Researcher: The target is a response regulator receiver protein from Caulobacter, and its site mixes small nonpolar side chains with charged and polar ones. How does a minibinder cover the greasy parts without stranding polar groups away from water?

The target sequence is MSQAPPVRAPRVLVLDQDAAVRQALCFSLGLEGYGVEPFGDAESFVNRLQAGGVDAVIIGHAPPAIAGPPMAKAARYAGDDIAILMTATHPAADLRRAARRDGVSLIEKPLMGDALPQALEAALRGVVDAQRPGLDR

The 70-residue starting binder is MSEEEESVRLVMEIFELLEKLAARMRPGDEDRIREIKRMAFTTLRLLFLPPEIRIRSLIDFRDYLRRQVR

Backbone model:
Amino acid sequence: MSQAPPVRAPRVLVLDQDAAVRQALCFSLGLEGYGVEPFGDAESFVNRLQAGGVDAVIIGHAPPAIAGPPMAKAARYAGDDIAILMTATHPAADLRRAARRDGVSLIEKPLMGDALPQALEAALRGVVDAQRPGLDR
Amino acid sequence: MSEEEESVRLVMEIFELLEKLAARMRPGDEDRIREIKRMAFTTLRLLFLPPEIRIRSLIDFRDYLRRQVR
Repeated sequence: MSQAPPVRAPRVLVLDQDAAVRQALCFSLGLEGYGVEPFGDAESFVNRLQAGGVDAVIIGHAPPAIAGPPMAKAARYAGDDIAILMTATHPAADLRRAARRDGVSLIEKPLMGDALPQALEAALRGVVDAQRPGLDR
Repeated sequence: MSEEEESVRLVMEIFELLEKLAARMRPGDEDRIREIKRMAFTTLRLLFLPPEIRIRSLIDFRDYLRRQVR
């Protein structure tokens, strides 16, 4: 374990159809030290994923405009080391089961207090610790 | 079921087929891994097609992949 490389701000993509949510997350997560890039549509989000250099994604599940599961798959195929979070209002049981199966951190809207920043930090830490038995909760 | 819902179901079915193809790969086959990733993003590109050709294109690609799986 040699000298640690220079630390850079984690790059976080935010996909949400609501401009107010995108602006609020850019501001609040920016204060936490994240490099946030907002997206209002799925195609621009997928194009950005393919360019690489992404550490985490936050996907606002809101069908039909944004279908979260395909976007979570896009992130998974873009990189094994990308932390995947999804937000949803009243997520159905099958969405919750799919998130658990696919290693997606699901956060229920409305986004209260520090829930999303804490989930993001935990998800990023979980990617680093992926080889540990019984993965940290 | 709406066209959007059907398109998403087809995309997720295609991802399941891609997972089956990936399971057949030998560990460390980087060329095959890159090919699977390319097909995954092709699937997403098909989801973004105009509605009048989207479902047909997704069905055609799913059927192609079904033949590759068996």

Modeller: All structures and binding effects discussed here are computed predictions rather than measurements. The binder meets the site with two helices. Its first runs over target Pro64, Ala67, Pro69, Pro70, Lys73 and Tyr77, while its second reaches from target Ala74, Tyr77 and Ala78 across to the helix bearing Ala42, Val46 and Gln50.

Researcher: For the first round, could you check whether leucine 44 to methionine gives the target a stronger partner?

Modeller: Yes, a stronger predicted partner, and it becomes the running best. On the binder's second helix, Leu44 rests against target Val46, Pro70 and Ala74. Methionine keeps these and adds Met71, perhaps because its unbranched chain reaches farther. Binder Ile36 also gains target Tyr77 and binder Phe48 gains Met71, though binder Phe41 loses Ala74 and Tyr77.

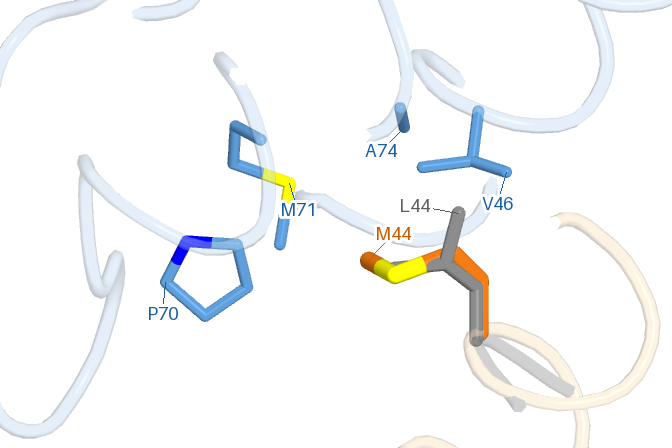
Leucine 44 to methionine, with the old side chain gray, the new one orange, and target Val46, Pro70, Met71 and Ala74 blue. The close-ups each come from a single predicted structure, whose polar contacts are dashed; a bond that most other predictions lack is treated as absent in the text.

Researcher: Phenylalanine 48 to tyrosine: good idea or bad idea for binding?

Modeller: Bad idea; predicted binding drops sharply. Phe48, on the second helix, lies against target Ala42, Glu43, Val46 and Met71. The variant cannot be placed reliably, so I can only infer that the added hydroxyl is crowded or buried without a partner.

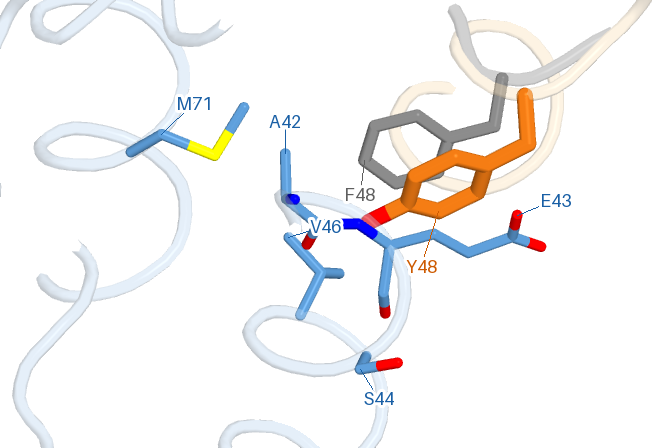
Phenylalanine 48 to tyrosine, overlaid on the earlier pose, with target Ala42, Glu43, Val46 and Met71.

Researcher: Does valine 8 to threonine favour binding or disfavour it?

Modeller: The prediction disfavours it. Val8, on the first helix, touches target Ala67 and Pro70, whereas threonine keeps only Pro70. The shapes are similar, so the likely cost is a hydroxyl replacing a methyl against a nonpolar surface.

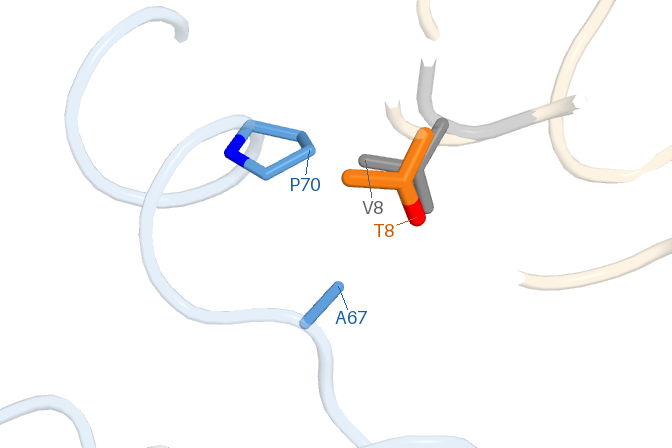
Valine 8 to threonine, beside target Ala67 and Pro70.

Researcher: Is the phenylalanine 48 to methionine variant worse at binding than the running best?

Modeller: Yes, it is predicted to be far worse. The ring's contacts with target Ala42, Glu43, Val46 and Met71 give way to an uncertain arrangement. Methionine is also hydrophobic, which suggests that a flexible chain cannot stand in for this flat ring.

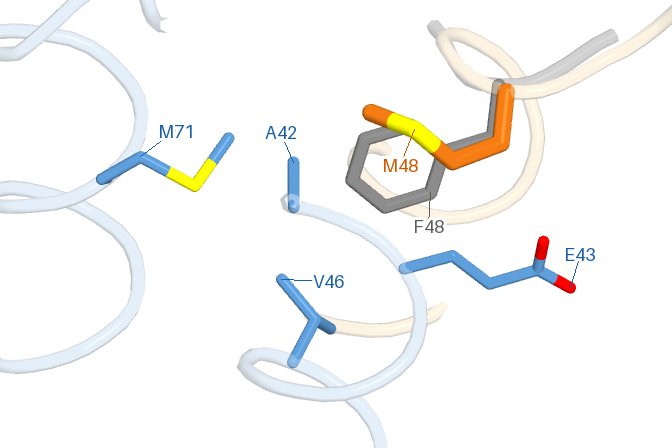
Phenylalanine 48 to methionine, with target Ala42, Glu43, Val46 and Met71.

Researcher: Could you check whether alanine 40 to lysine makes a stronger partner?

Modeller: No, a much weaker one is expected. Both side chains reach target Tyr77 from the second helix. With lysine, binder Glu19 gains a hydrogen bond to Tyr77, but binder Ile36 loses that ring and binder Val11 loses target Pro70. The long, charged chain probably disturbs a close fit that alanine allows.

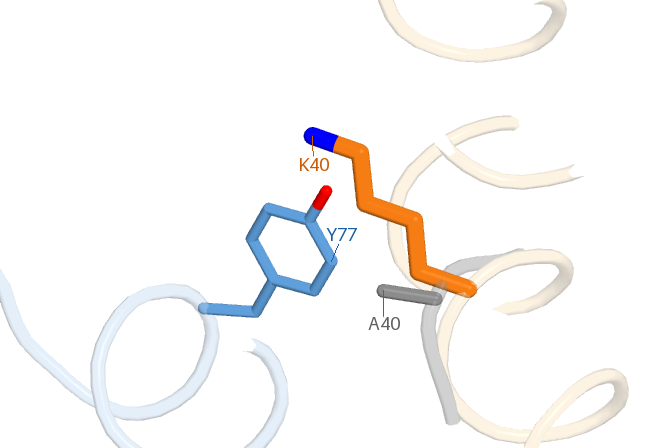
Alanine 40 to lysine, beside target Tyr77.

Researcher: Arginine 45 to lysine: good idea or bad?

Modeller: Neither, really. Predicted binding holds steady, and arginine stays. From the second helix it hydrogen-bonds to target Asn47 and Gln50, while lysine only grazes Gln50 and binder Phe41 picks up target Leu49. Those hydrogen bonds seem to add little, possibly because water competes for them.

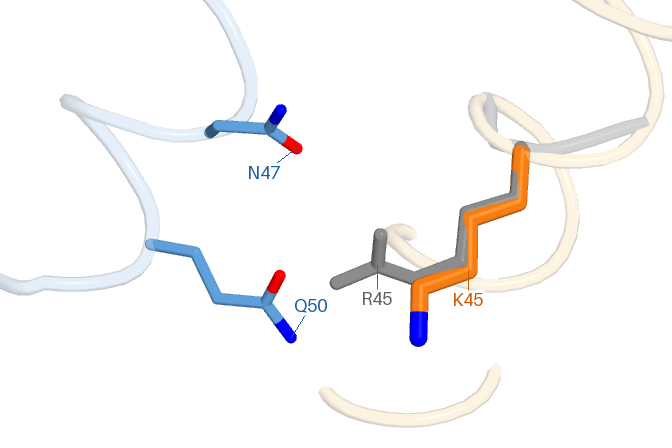
Arginine 45 to lysine, near target Asn47 and Gln50.

Researcher: Does valine 8 to leucine favour binding or disfavour it?

Modeller: It strongly disfavours it in the model. Valine fits against target Ala67 and Pro70, but with leucine no dependable complex emerges. The extra bulk may hold the first helix away from the target.

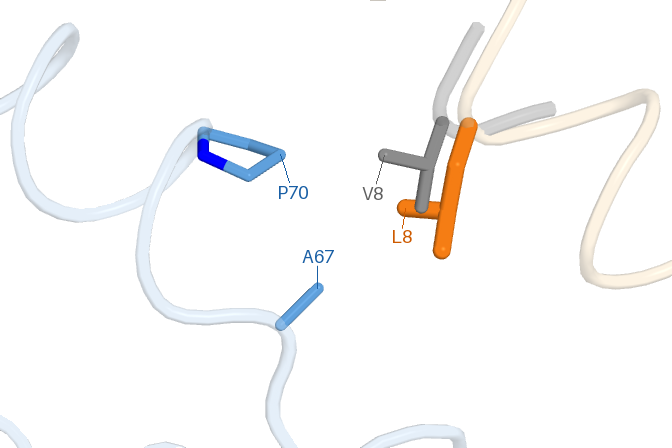
Valine 8 to leucine, with target Ala67 and Pro70.

Researcher: Is the phenylalanine 41 to tyrosine variant worse than the running best?

Modeller: Yes, far worse in predicted binding. Phe41, on the second helix, nestles among target Val46, Gln50 and Ala78. The variant's placement is unresolved, but a hydroxyl there plausibly lacks room or gives up water without compensation.

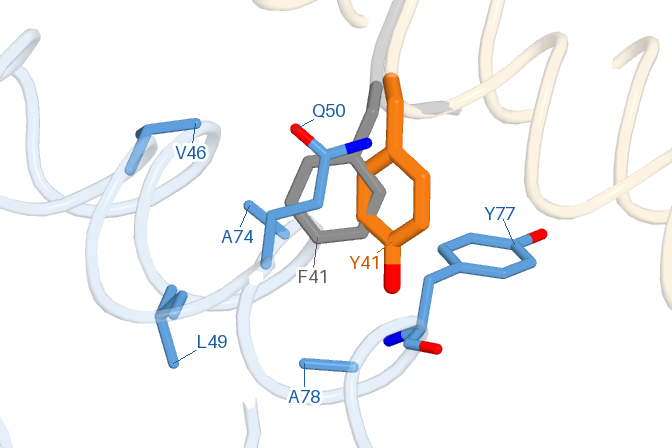
Phenylalanine 41 to tyrosine, overlaid on the earlier pose, with target Val46, Leu49, Gln50, Ala74, Tyr77 and Ala78.

Researcher: Would isoleucine 59 to glutamate give the target a stronger partner?

Modeller: No, a far weaker one by prediction. Ile59, on the third helix, has no lasting contact with the target, and the variant has no trustworthy pose, so contacts don't explain this. A charge there might destabilise the binder's own helical bundle.

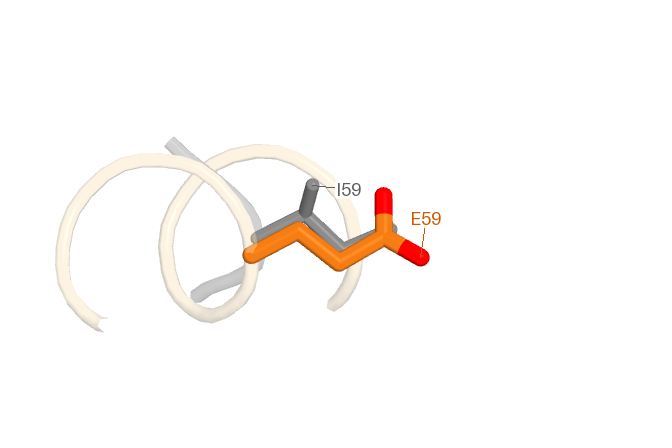
Isoleucine 59 to glutamate, with no target residue close enough to draw.

Researcher: Phenylalanine 15 to leucine: good idea or bad for binding?

Modeller: Bad idea; computed affinity falls steeply. Phe15, on the first helix, spans target Lys73 and Tyr77, while leucine reaches only Lys73. Binder Val11 also loses target Pro70, and binder Met44 and Phe48 both lose Met71. The ring appears to help seat both helices.

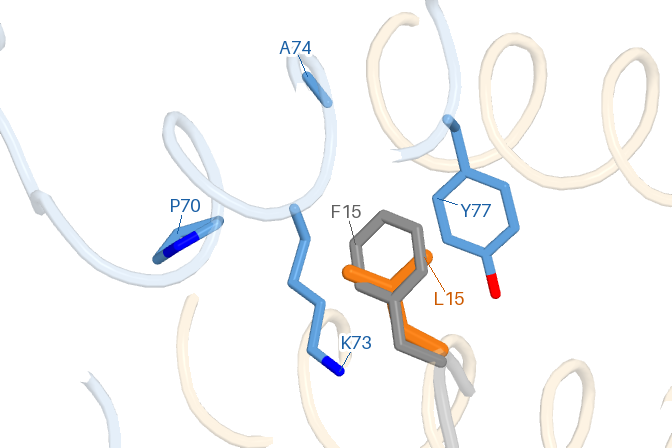
Phenylalanine 15 to leucine, with target Pro70, Lys73, Ala74 and Tyr77.

Researcher: Does arginine 45 to tyrosine favour binding or disfavour it?

Modeller: It heavily disfavours predicted binding. Arginine reaches target Asn47 and Gln50, but the tyrosine variant finds no convincing position. Since lysine is tolerated without those hydrogen bonds, I suspect the rigid, bulky ring or the lost positive charge.

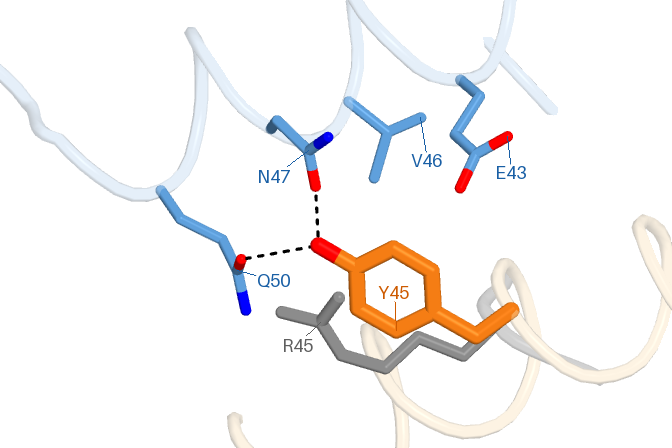
Arginine 45 to tyrosine, near target Glu43, Val46, Asn47 and Gln50.

Researcher: Is phenylalanine 48 to alanine worse for binding than the running best?

Modeller: Yes, much worse as modelled. The variant's geometry is uncertain, but a lone methyl presumably leaves bare the patch that the ring covers on target Ala42, Glu43, Val46 and Met71.

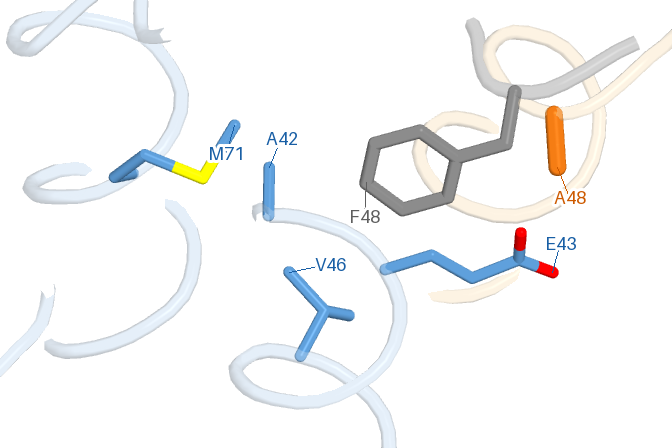
Phenylalanine 48 to alanine, overlaid on the earlier pose, with target Ala42, Glu43, Val46 and Met71.

Researcher: Could you check whether phenylalanine 48 to leucine makes a stronger partner?

Modeller: No, a far weaker predicted partner, again without a settled pose. Leucine supplies nonpolar bulk but no flat face for the patch around target Val46. Together with tyrosine, methionine and alanine, this suggests a need for an aromatic ring with no polar tip.

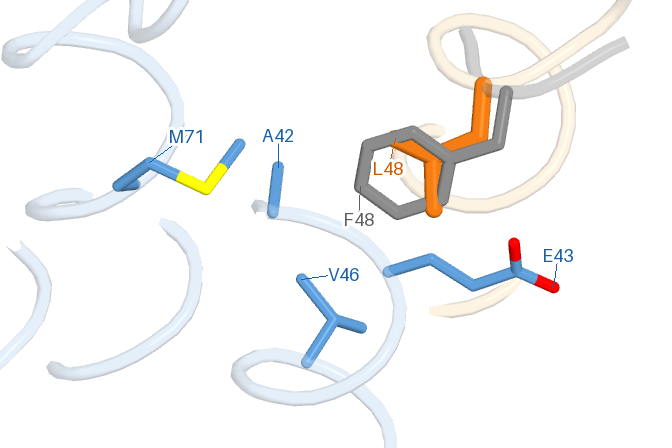
Phenylalanine 48 to leucine, with target Ala42, Glu43, Val46 and Met71.

Researcher: Glutamate 30 to arginine: good idea or bad?

Modeller: Neither; expected binding is about the same, so glutamate stays. This position, early in the second helix, makes no persistent target contact with either side chain, which probably explains why reversing its charge matters so little.

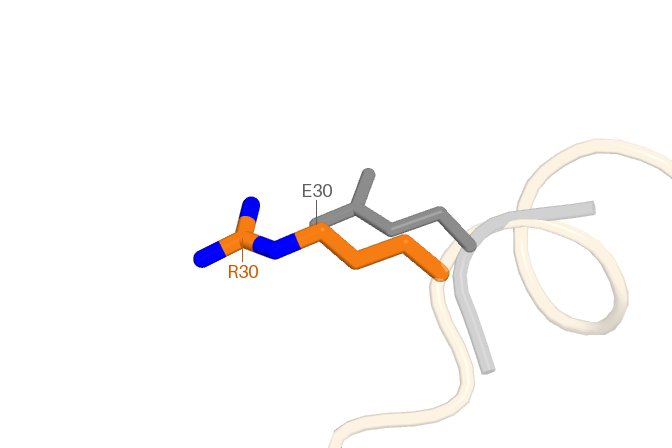
Glutamate 30 to arginine, with no target residue within drawing range.

Researcher: Does leucine 47 to tyrosine favour binding or disfavour it?

Modeller: It greatly favours predicted binding, and Tyr47 joins Met44 in the running best. From the second helix, leucine only brushes target Pro70 and Met71, whereas tyrosine sits firmly against Met71. The ring likely fills space that leucine leaves open, and aromatic rings pair well with methionine's sulfur. Whether the hydroxyl contributes is unclear.

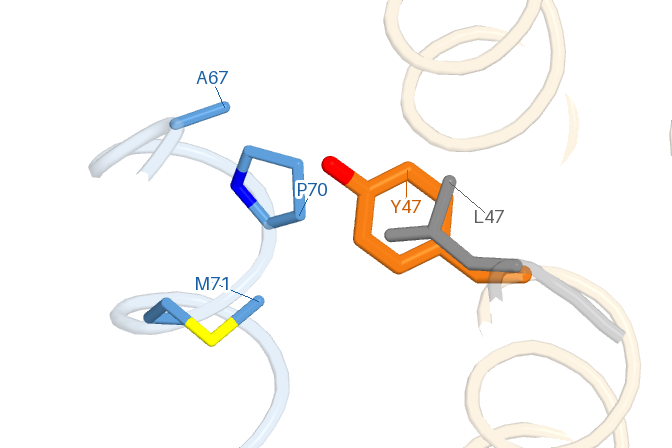
Leucine 47 to tyrosine, with target Ala67, Pro70 and Met71.

Researcher: Is the glutamate 16 to aspartate variant worse than this running best?

Modeller: No, their predicted binding is comparable, and glutamate is kept. Neither side chain engages the target steadily from this spot on the first helix, so shortening it while keeping the charge seems harmless.

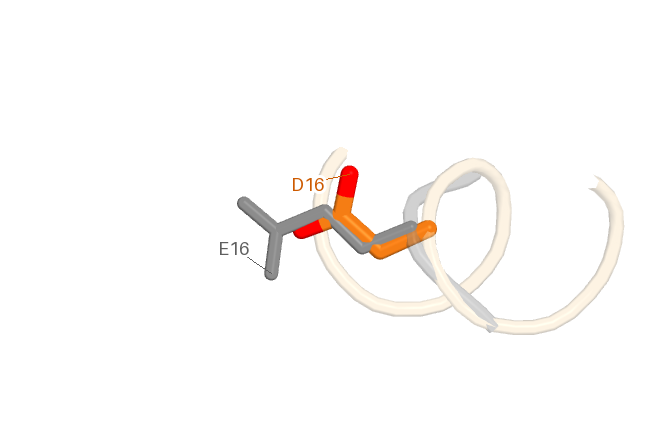
Glutamate 16 to aspartate, with no target residue near enough to show.

Researcher: Would glutamate 4 to lysine give the target a stronger partner?

Modeller: No, a much weaker one in the prediction. Glu4, near the start of the first helix, leans on target Pro64. Lysine instead forms a salt bridge with target Asp18, and binder Met44 loses target Met71. The new ion pair may draw the binder out of its better packing.

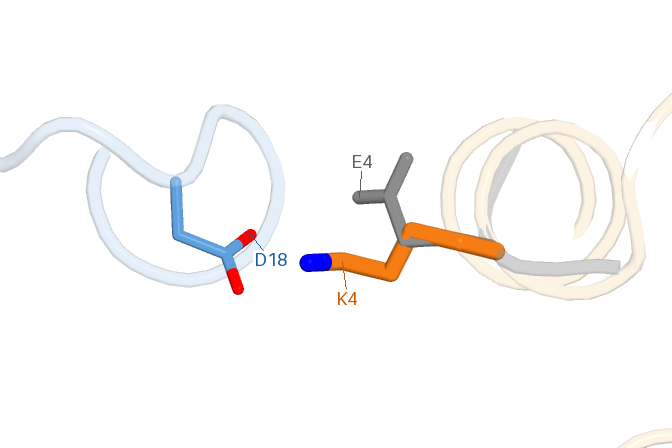
Glutamate 4 to lysine, with the old binder overlaid on the new pose, near target Asp18.

Researcher: Arginine 45 to lysine, now alongside Tyr47: good idea or bad?

Modeller: Neither, really. Modelled affinity holds steady, and arginine remains. In this running best, arginine itself only skims target Gln50, as does lysine, so there is apparently little to lose.

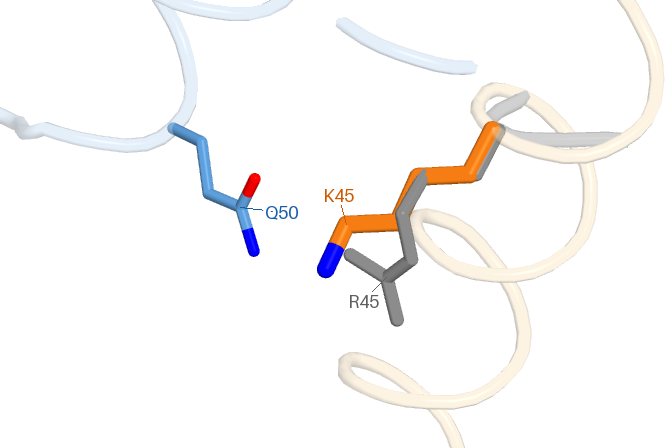
Arginine 45 to lysine, beside target Gln50.

Researcher: And with Tyr47 present, does valine 8 to leucine favour binding or disfavour it?

Modeller: The prediction disfavours it. Valine here touches only target Pro70. Leucine adds Ala67, and binder Tyr47 gains Pro70, but binder Glu4 loses target Pro64 and binder Val11 loses Pro70. The larger side chain seems to gain its contact at the expense of its neighbours on the helix.

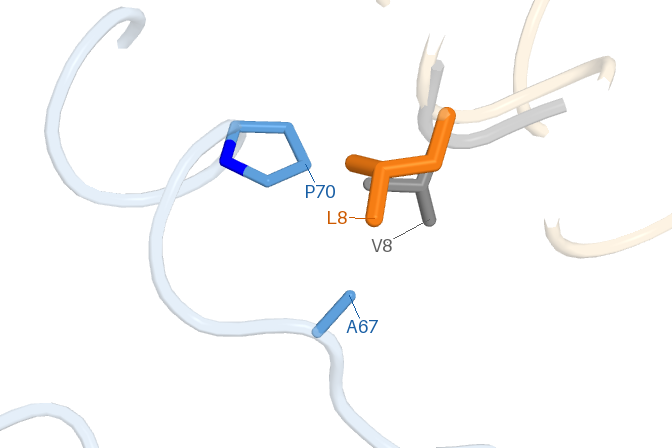
Valine 8 to leucine, next to target Ala67 and Pro70.

Researcher: Which design comes out best overall?

Modeller: The one carrying two substitutions, leucine 44 to methionine and leucine 47 to tyrosine. It is predicted to bind far better than the start, with a confidently modelled interface.

Its sequence is MSEEEESVRLVMEIFELLEKLAARMRPGDEDRIREIKRMAFTTMRLYFLPPEIRIRSLIDFRDYLRRQVR

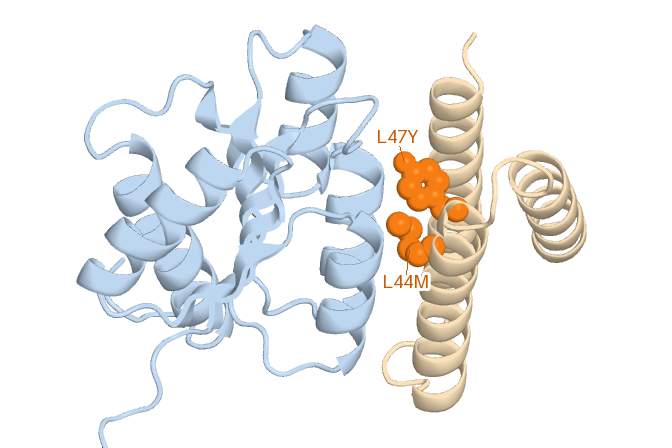
The final complex, with the target pale blue, the binder pale orange, and the substituted Met44 and Tyr47 side chains as orange spheres.

Researcher: So what does this target want from a binder?

Modeller: The predictions favour closely fitted, largely nonpolar packing. On the binder's second helix, that means methionine at 44 among target Val46, Pro70, Met71 and Ala74, tyrosine at 47 against Met71, phenylalanines at 41 and 48 around Val46, and a small residue at 40 beside Tyr77. On the first helix, they favour compact valine at 8 on target Pro70, phenylalanine at 15 across Lys73 and Tyr77, and glutamate over lysine at 4. Binder Val11 and Met12 also cover target Pro70, and binder Glu19 pairs with Lys73, though no round tests them.

The predictions tolerate lysine at 45 and the substitutions at noncontacting positions 16 and 30. They argue against hydroxyls at 8, 41 and 48, extra bulk at 8, lysine at 40, tyrosine at 45, removing the rings at 15 and 48, and putting glutamate in place of Ile59, even though it lies away from the interface.